Scientist: The target is a Streptomyces helix-turn-helix transcriptional regulator: MDESDGGERWPALTAQQQIIATLAADGLTNRQIGERIFLSPHTVNYHLRKVYGALQVASRIELSRIVHLALGAVEAGR

The starting design is an 80-residue minibinder: SPTARIAAVTRALREIKAEPKLLEVYQVVVAMPGQATPEQRARAKETFARLSPEERAKLRRLLGLLGLGDQYDAFEREVD

Predicted starting complex, target first:
Amino acid sequence: MDESDGGERWPALTAQQQIIATLAADGLTNRQIGERIFLSPHTVNYHLRKVYGALQVASRIELSRIVHLALGAVEAGR
Amino acid sequence: SPTARIAAVTRALREIKAEPKLLEVYQVVVAMPGQATPEQRARAKETFARLSPEERAKLRRLLGLLGLGDQYDAFEREVD
Repeated sequence: MDESDGGERWPALTAQQQIIATLAADGLTNRQIGERIFLSPHTVNYHLRKVYGALQVASRIELSRIVHLALGAVEAGR
Repeated sequence: SPTARIAAVTRALREIKAEPKLLEVYQVVVAMPGQATPEQRARAKETFARLSPEERAKLRRLLGLLGLGDQYDAFEREVD
């Protein structure tokens, strides 16, 4: 599998999962994400595990790289 | 774009936050399987049944922005 497959997997995420993945890539914790969009930390974690599987990443560092590559100029806070 | 969608969701959530009954239903619909207790689901269904068409439209729009329109339709069917 070459690197282009990572970007192709982004559309397989639900809109909710894309939002959660973008906030996580922006550095927000599960608690902070849940506060932003009114989900429990358990629900956020559930979706992030689905995101990790769908994007075939194992860490938030890898997630952040994929999110920024797939979306181009998406600004991840810090 | 995810950035534009986050902004739209944030605006819609601000509207829902101002109306506690809408926030209550939202949180049950978006809960992962098994997260909401049967009591929480029953109360949300009772609350949803009493919402005006305008209030339901706000929830449908937010859930649609999140890609959860099917979950909204399923919840509505359980009530009706």

How does it sit?

Colleague: All the structures and outcomes here are computed, not measured. The binder's first helix lays Arg5, Ile6 and Val9 against target Ile19. Binder Leu13, Lys17, Leu23 and Tyr26 surround target Phe38, while binder Met32 rests on target Thr43 and Tyr46, and binder Leu66 meets target Gln16.

Scientist: Where does the T3D mutant stand relative to the start?

Colleague: Behind it in predicted binding. Binder Thr3, in helix 1, has no steady target contact, and aspartate yields no reliable pose. The negative charge may be unwelcome, but the contacts don't establish why.

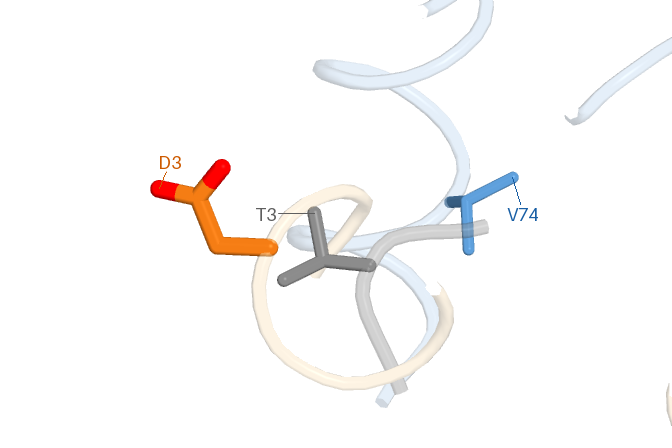
T3D near target Val74, with the old side chain gray, the new one orange and the target's residues blue. Dashes in these pictures mark polar contacts in a single prediction; the discussion ignores those that don't recur across predictions.

Scientist: What happens to affinity with L66R?

Colleague: Predicted affinity falls sharply. Binder Leu66, in helix 4, lies against target Gln16, and their backbones share a hydrogen bond. The mutant has no convincing placement, so perhaps a long, charged side chain disrupts that close approach.

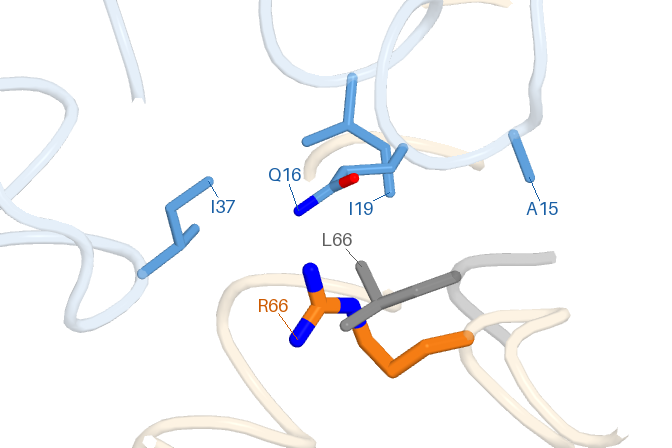
L66R laid onto the earlier pose, with target Ala15, Gln16, Ile19 and Ile37.

Scientist: How does A31Y change binding?

Colleague: It erodes modelled binding. Ala31, in a binder loop, has no consistent partner on the target. Tyrosine leaves the pose uncertain, possibly because its ring lacks room.

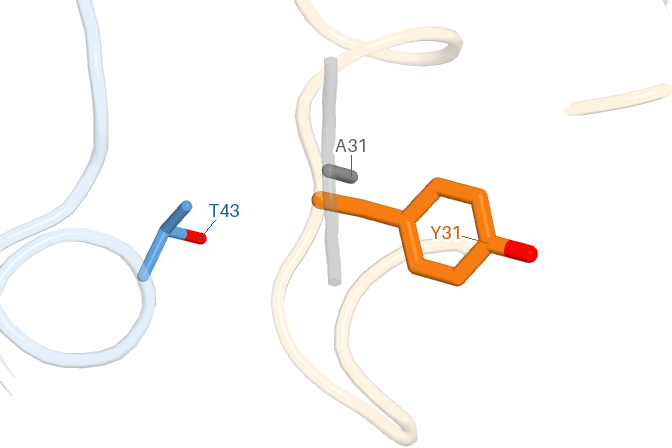
A31Y laid onto the earlier pose, beside target Thr43.

Scientist: Where does G67W stand?

Colleague: Far behind the start, by prediction. Binder loop residue Gly67 grazes target Ala15, and tryptophan gives no dependable pose. The loop may need glycine's small size or backbone freedom.

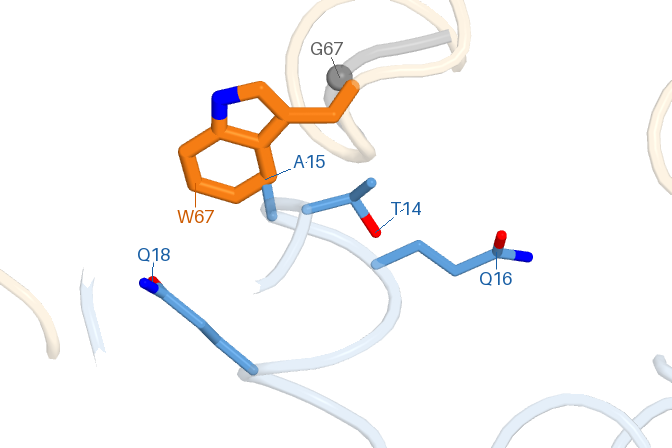
G67W laid onto the earlier pose, with target Thr14, Ala15, Gln16 and Gln18.

Scientist: What does V30G do to affinity?

Colleague: Computed affinity rises, making this the running best. Binder Val30, in helix 2, presses on target Leu39, which glycine only brushes. However, binder Tyr26 now reaches that leucine, binder Gln27 hydrogen-bonds to target Phe38's backbone, and binder Met32's backbone bonds to target Thr43. Binder Leu66 loses its packing on target Gln16. Removing the side chain plausibly lets its neighbors settle closer.

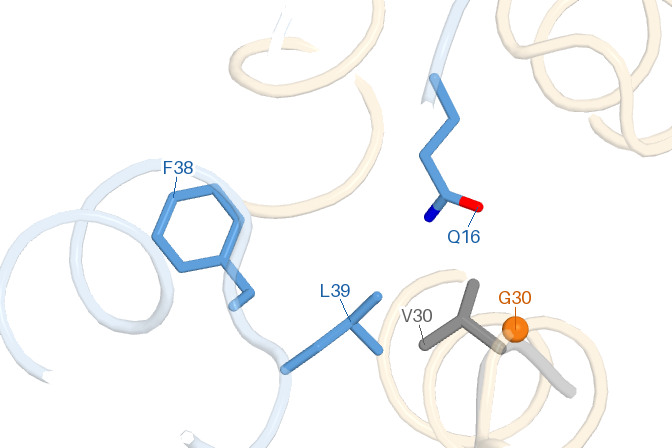
V30G with target Gln16, Phe38 and Leu39.

Scientist: With V30G carried forward, how does G67M change binding?

Colleague: It severely erodes predicted binding. Binder Gly67 skims target Thr14 and Ala15, and methionine leaves the placement unresolved. A flexible chain fares badly just as tryptophan does, again suggesting a need for glycine.

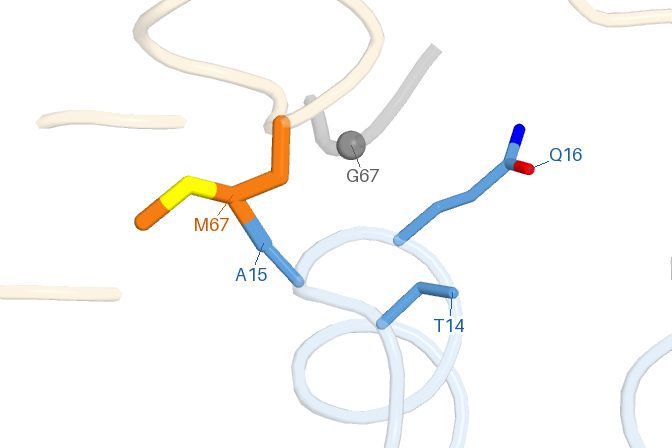
G67M with target Thr14, Ala15 and Gln16.

Scientist: Where does M32E stand against the running best?

Colleague: Behind it in modelled binding. In its binder loop, Met32 touches target His42, Thr43 and Tyr46. Glutamate loses the histidine contact and the backbone hydrogen bond to the threonine. Binder Gln35 gains a hydrogen bond to target Ser40, and binder Leu66 packs against target Gln16 again, without making up the loss. This partly aromatic patch seems to prefer a nonpolar chain.

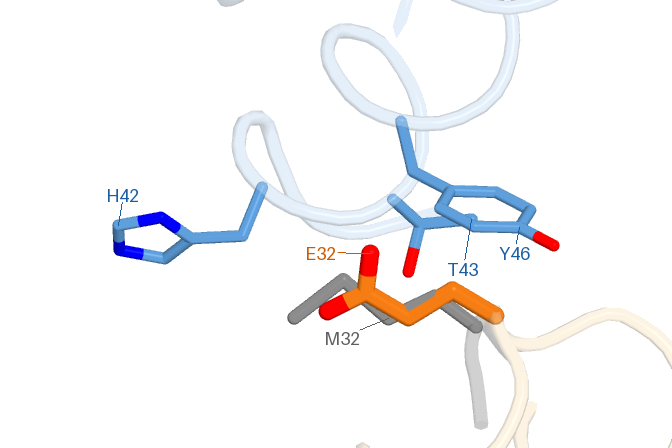
M32E with target His42, Thr43 and Tyr46.

Scientist: What happens to affinity when Y26F is introduced?

Colleague: It is predicted to fall steeply. Binder Tyr26, in helix 2, nestles against target Ile37, Phe38 and Leu39 and hydrogen-bonds to the isoleucine's backbone. Phenylalanine lacks only the hydroxyl yet gives no trustworthy pose, suggesting that this bond anchors the binder.

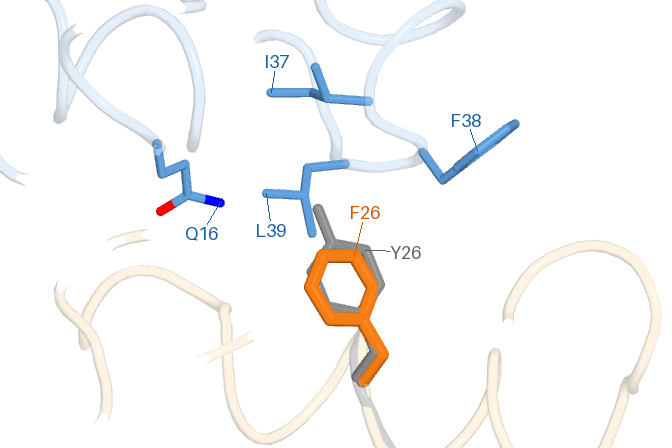
Y26F laid onto the earlier pose, with target Gln16, Ile37, Phe38 and Leu39.

Scientist: Briefly, how does T3R change binding?

Colleague: It boosts predicted binding and joins V30G in the running best. Binder Thr3 only brushes target Leu71 and Glu75, whereas arginine lies against target Thr22 and forms a salt bridge with target Asp26. Binder Leu66 regains its packing on target Gln16, while binder Pro2 leaves target Val74. Acidic surroundings could explain why arginine helps and aspartate hurts.

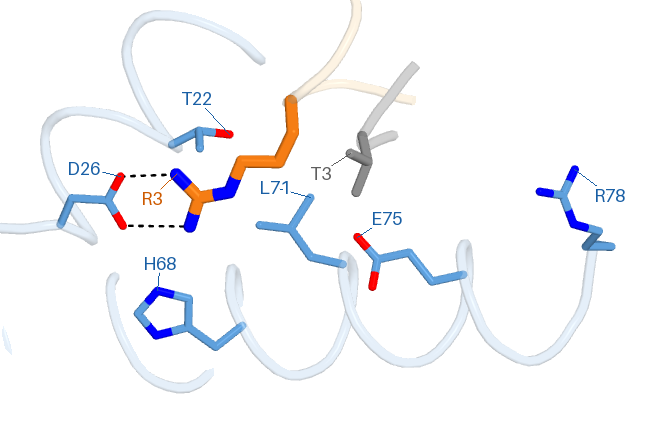
T3R with target Thr22, Asp26, Leu71 and Glu75.

Scientist: Where does the L68F mutant stand?

Colleague: About level with the running best in predicted binding, so it isn't kept. Binder Leu68, in helix 5, grazes target Gln16. Phenylalanine packs against target Gln16 and His47, and binder Tyr26 gains a hydrogen bond to that glutamine. But binder Arg3 loses its salt bridge, and binder Ile6 and Leu66 lose packing on target Thr22 and Gln16, respectively. The changes apparently cancel.

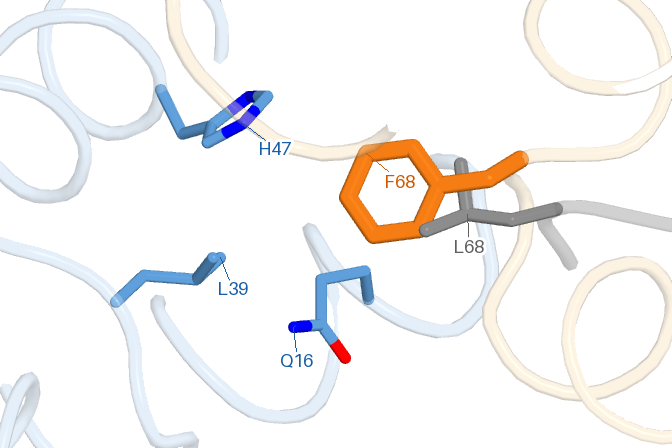
L68F with target Gln16, Leu39 and His47.

Scientist: What happens to affinity with V9A?

Colleague: Computed affinity rises greatly, and the substitution joins V30G and T3R. Binder Val9, in helix 1, by now hardly reaches target Ile19, whereas alanine sits against it. Binder Arg3 and Arg5 gain hydrogen bonds to the backbones of target Leu71 and Leu13, respectively, and Arg5 also meets target Gln18. The salt bridge to target Asp26 goes, as does packing of binder Pro2 on target Leu71 and binder Ile6 on target Ile19. The smaller side chain probably lets the helix reseat.

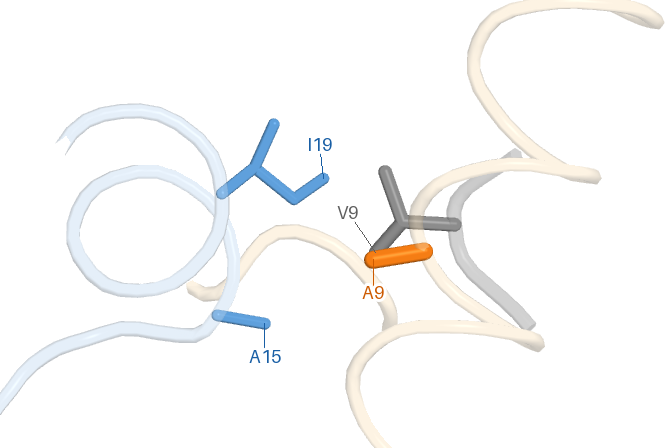
V9A with target Ala15 and Ile19, the old binder laid onto the new pose.

Scientist: How does K17L change binding?

Colleague: It badly erodes modelled binding. Binder Lys17, in helix 1, leans on target Phe38, and leucine gives no reliable pose. Lysine's long chain and charged tip may suit a partly exposed edge.

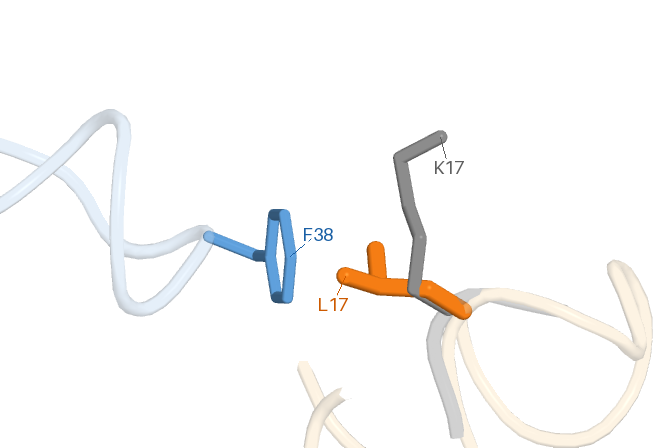
K17L laid onto the earlier pose, beside target Phe38.

Scientist: Where does T10R stand?

Colleague: Roughly level by prediction, so the running best stays. Binder Thr10, in helix 1, skims target Ile19. Arginine makes fuller contact there, to no evident benefit.

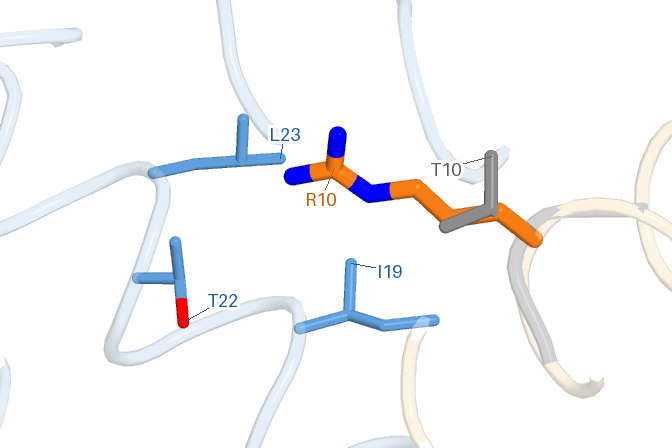
T10R with target Ile19, Thr22 and Leu23.

Scientist: And what does T10I do to affinity?

Colleague: Expected affinity holds about steady, and threonine stays. Isoleucine also turns the light touch on target Ile19 into packing, while binder Arg5 loses its packing on target Gln18. Position 10 appears tolerant.

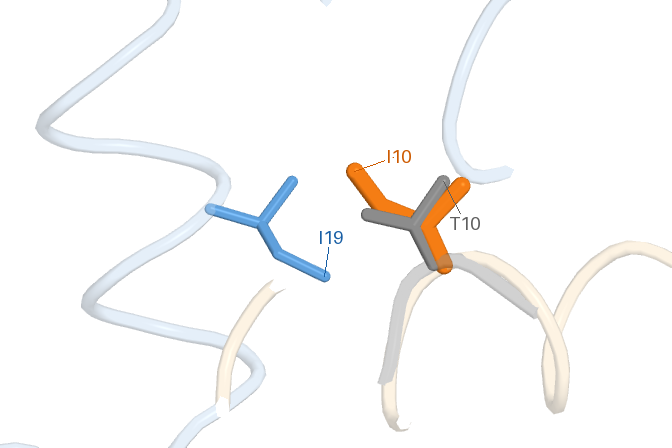
T10I beside target Ile19.

Scientist: How does K17M change binding?

Colleague: It strongly erodes predicted binding. Methionine keeps lysine's contact with target Phe38, but binder Leu13 loses that ring and binder Arg5 leaves target Ala15. Both nonpolar replacements fare poorly, so lysine's charge may matter, although no charged partner is evident.

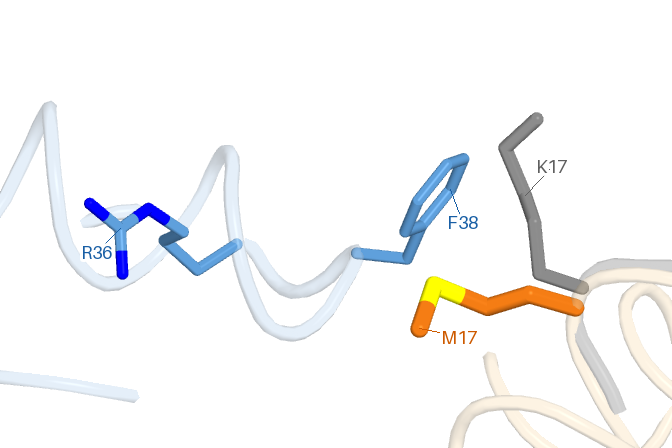
K17M with target Arg36 and Phe38.

Scientist: Where does L13E stand against the running best?

Colleague: Far behind in computed binding. Binder Leu13, in helix 1, covers target Ile37 and Phe38, while glutamate keeps only the isoleucine. Pulling a charge out of water onto this greasy patch is probably costly.

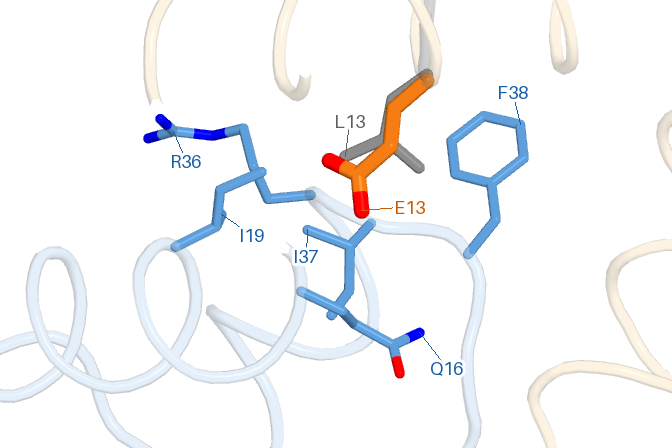
L13E with target Ile19, Arg36, Ile37 and Phe38.

Scientist: What happens to affinity with A31L?

Colleague: Predicted affinity falls. Binder Ala31 lightly touches target Leu39 and Thr43, and leucine packs against the threonine, so the contacts alone don't explain the drop. Taken with tyrosine, it suggests this loop position dislikes bulk.

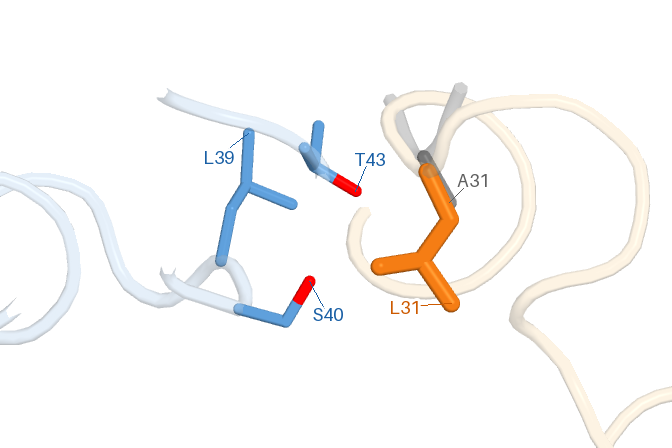
A31L with target Leu39, Ser40 and Thr43.

Scientist: Which design is best overall?

Colleague: The one carrying T3R, V9A and V30G, which has a confidently modelled interface and is predicted to bind far better than the start: SPRARIAAATRALREIKAEPKLLEVYQVVGAMPGQATPEQRARAKETFARLSPEERAKLRRLLGLLGLGDQYDAFEREVD

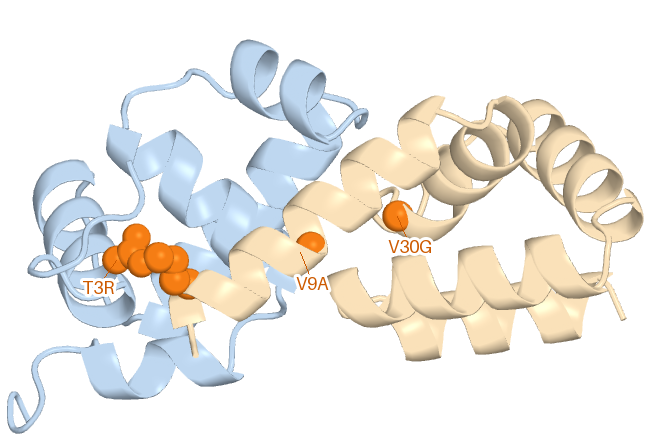
The whole final complex, target pale blue and binder pale orange, with side chains that differ from the start as orange spheres.

Scientist: So what does this target want from a binder?

Colleague: The predictions favor enclosing target Ile37, Phe38 and Leu39 with binder Leu13, Lys17, Leu23 and Tyr26, secured by hydrogen bonds from binder Tyr26 and Gln27 to the target's backbone. On the flanks, they favor binder Met32 against target His42, Thr43 and Tyr46, and binder Leu66 beside target Gln16. Binder Arg3 and Arg5 add hydrogen bonds to the target's backbone, and the salt bridge seems dispensable.

They also favor small binder residues, alanine at 9 and 31 and glycine at 30 and 67, probably to allow a close approach. Extra packing at binder positions 10 and 68 brings no clear gain. On the binder, they argue against acids at 3, 13 and 32, arginine at 66, nonpolar replacements for Lys17, removing the Tyr26 hydroxyl, and bulk at 31 or 67.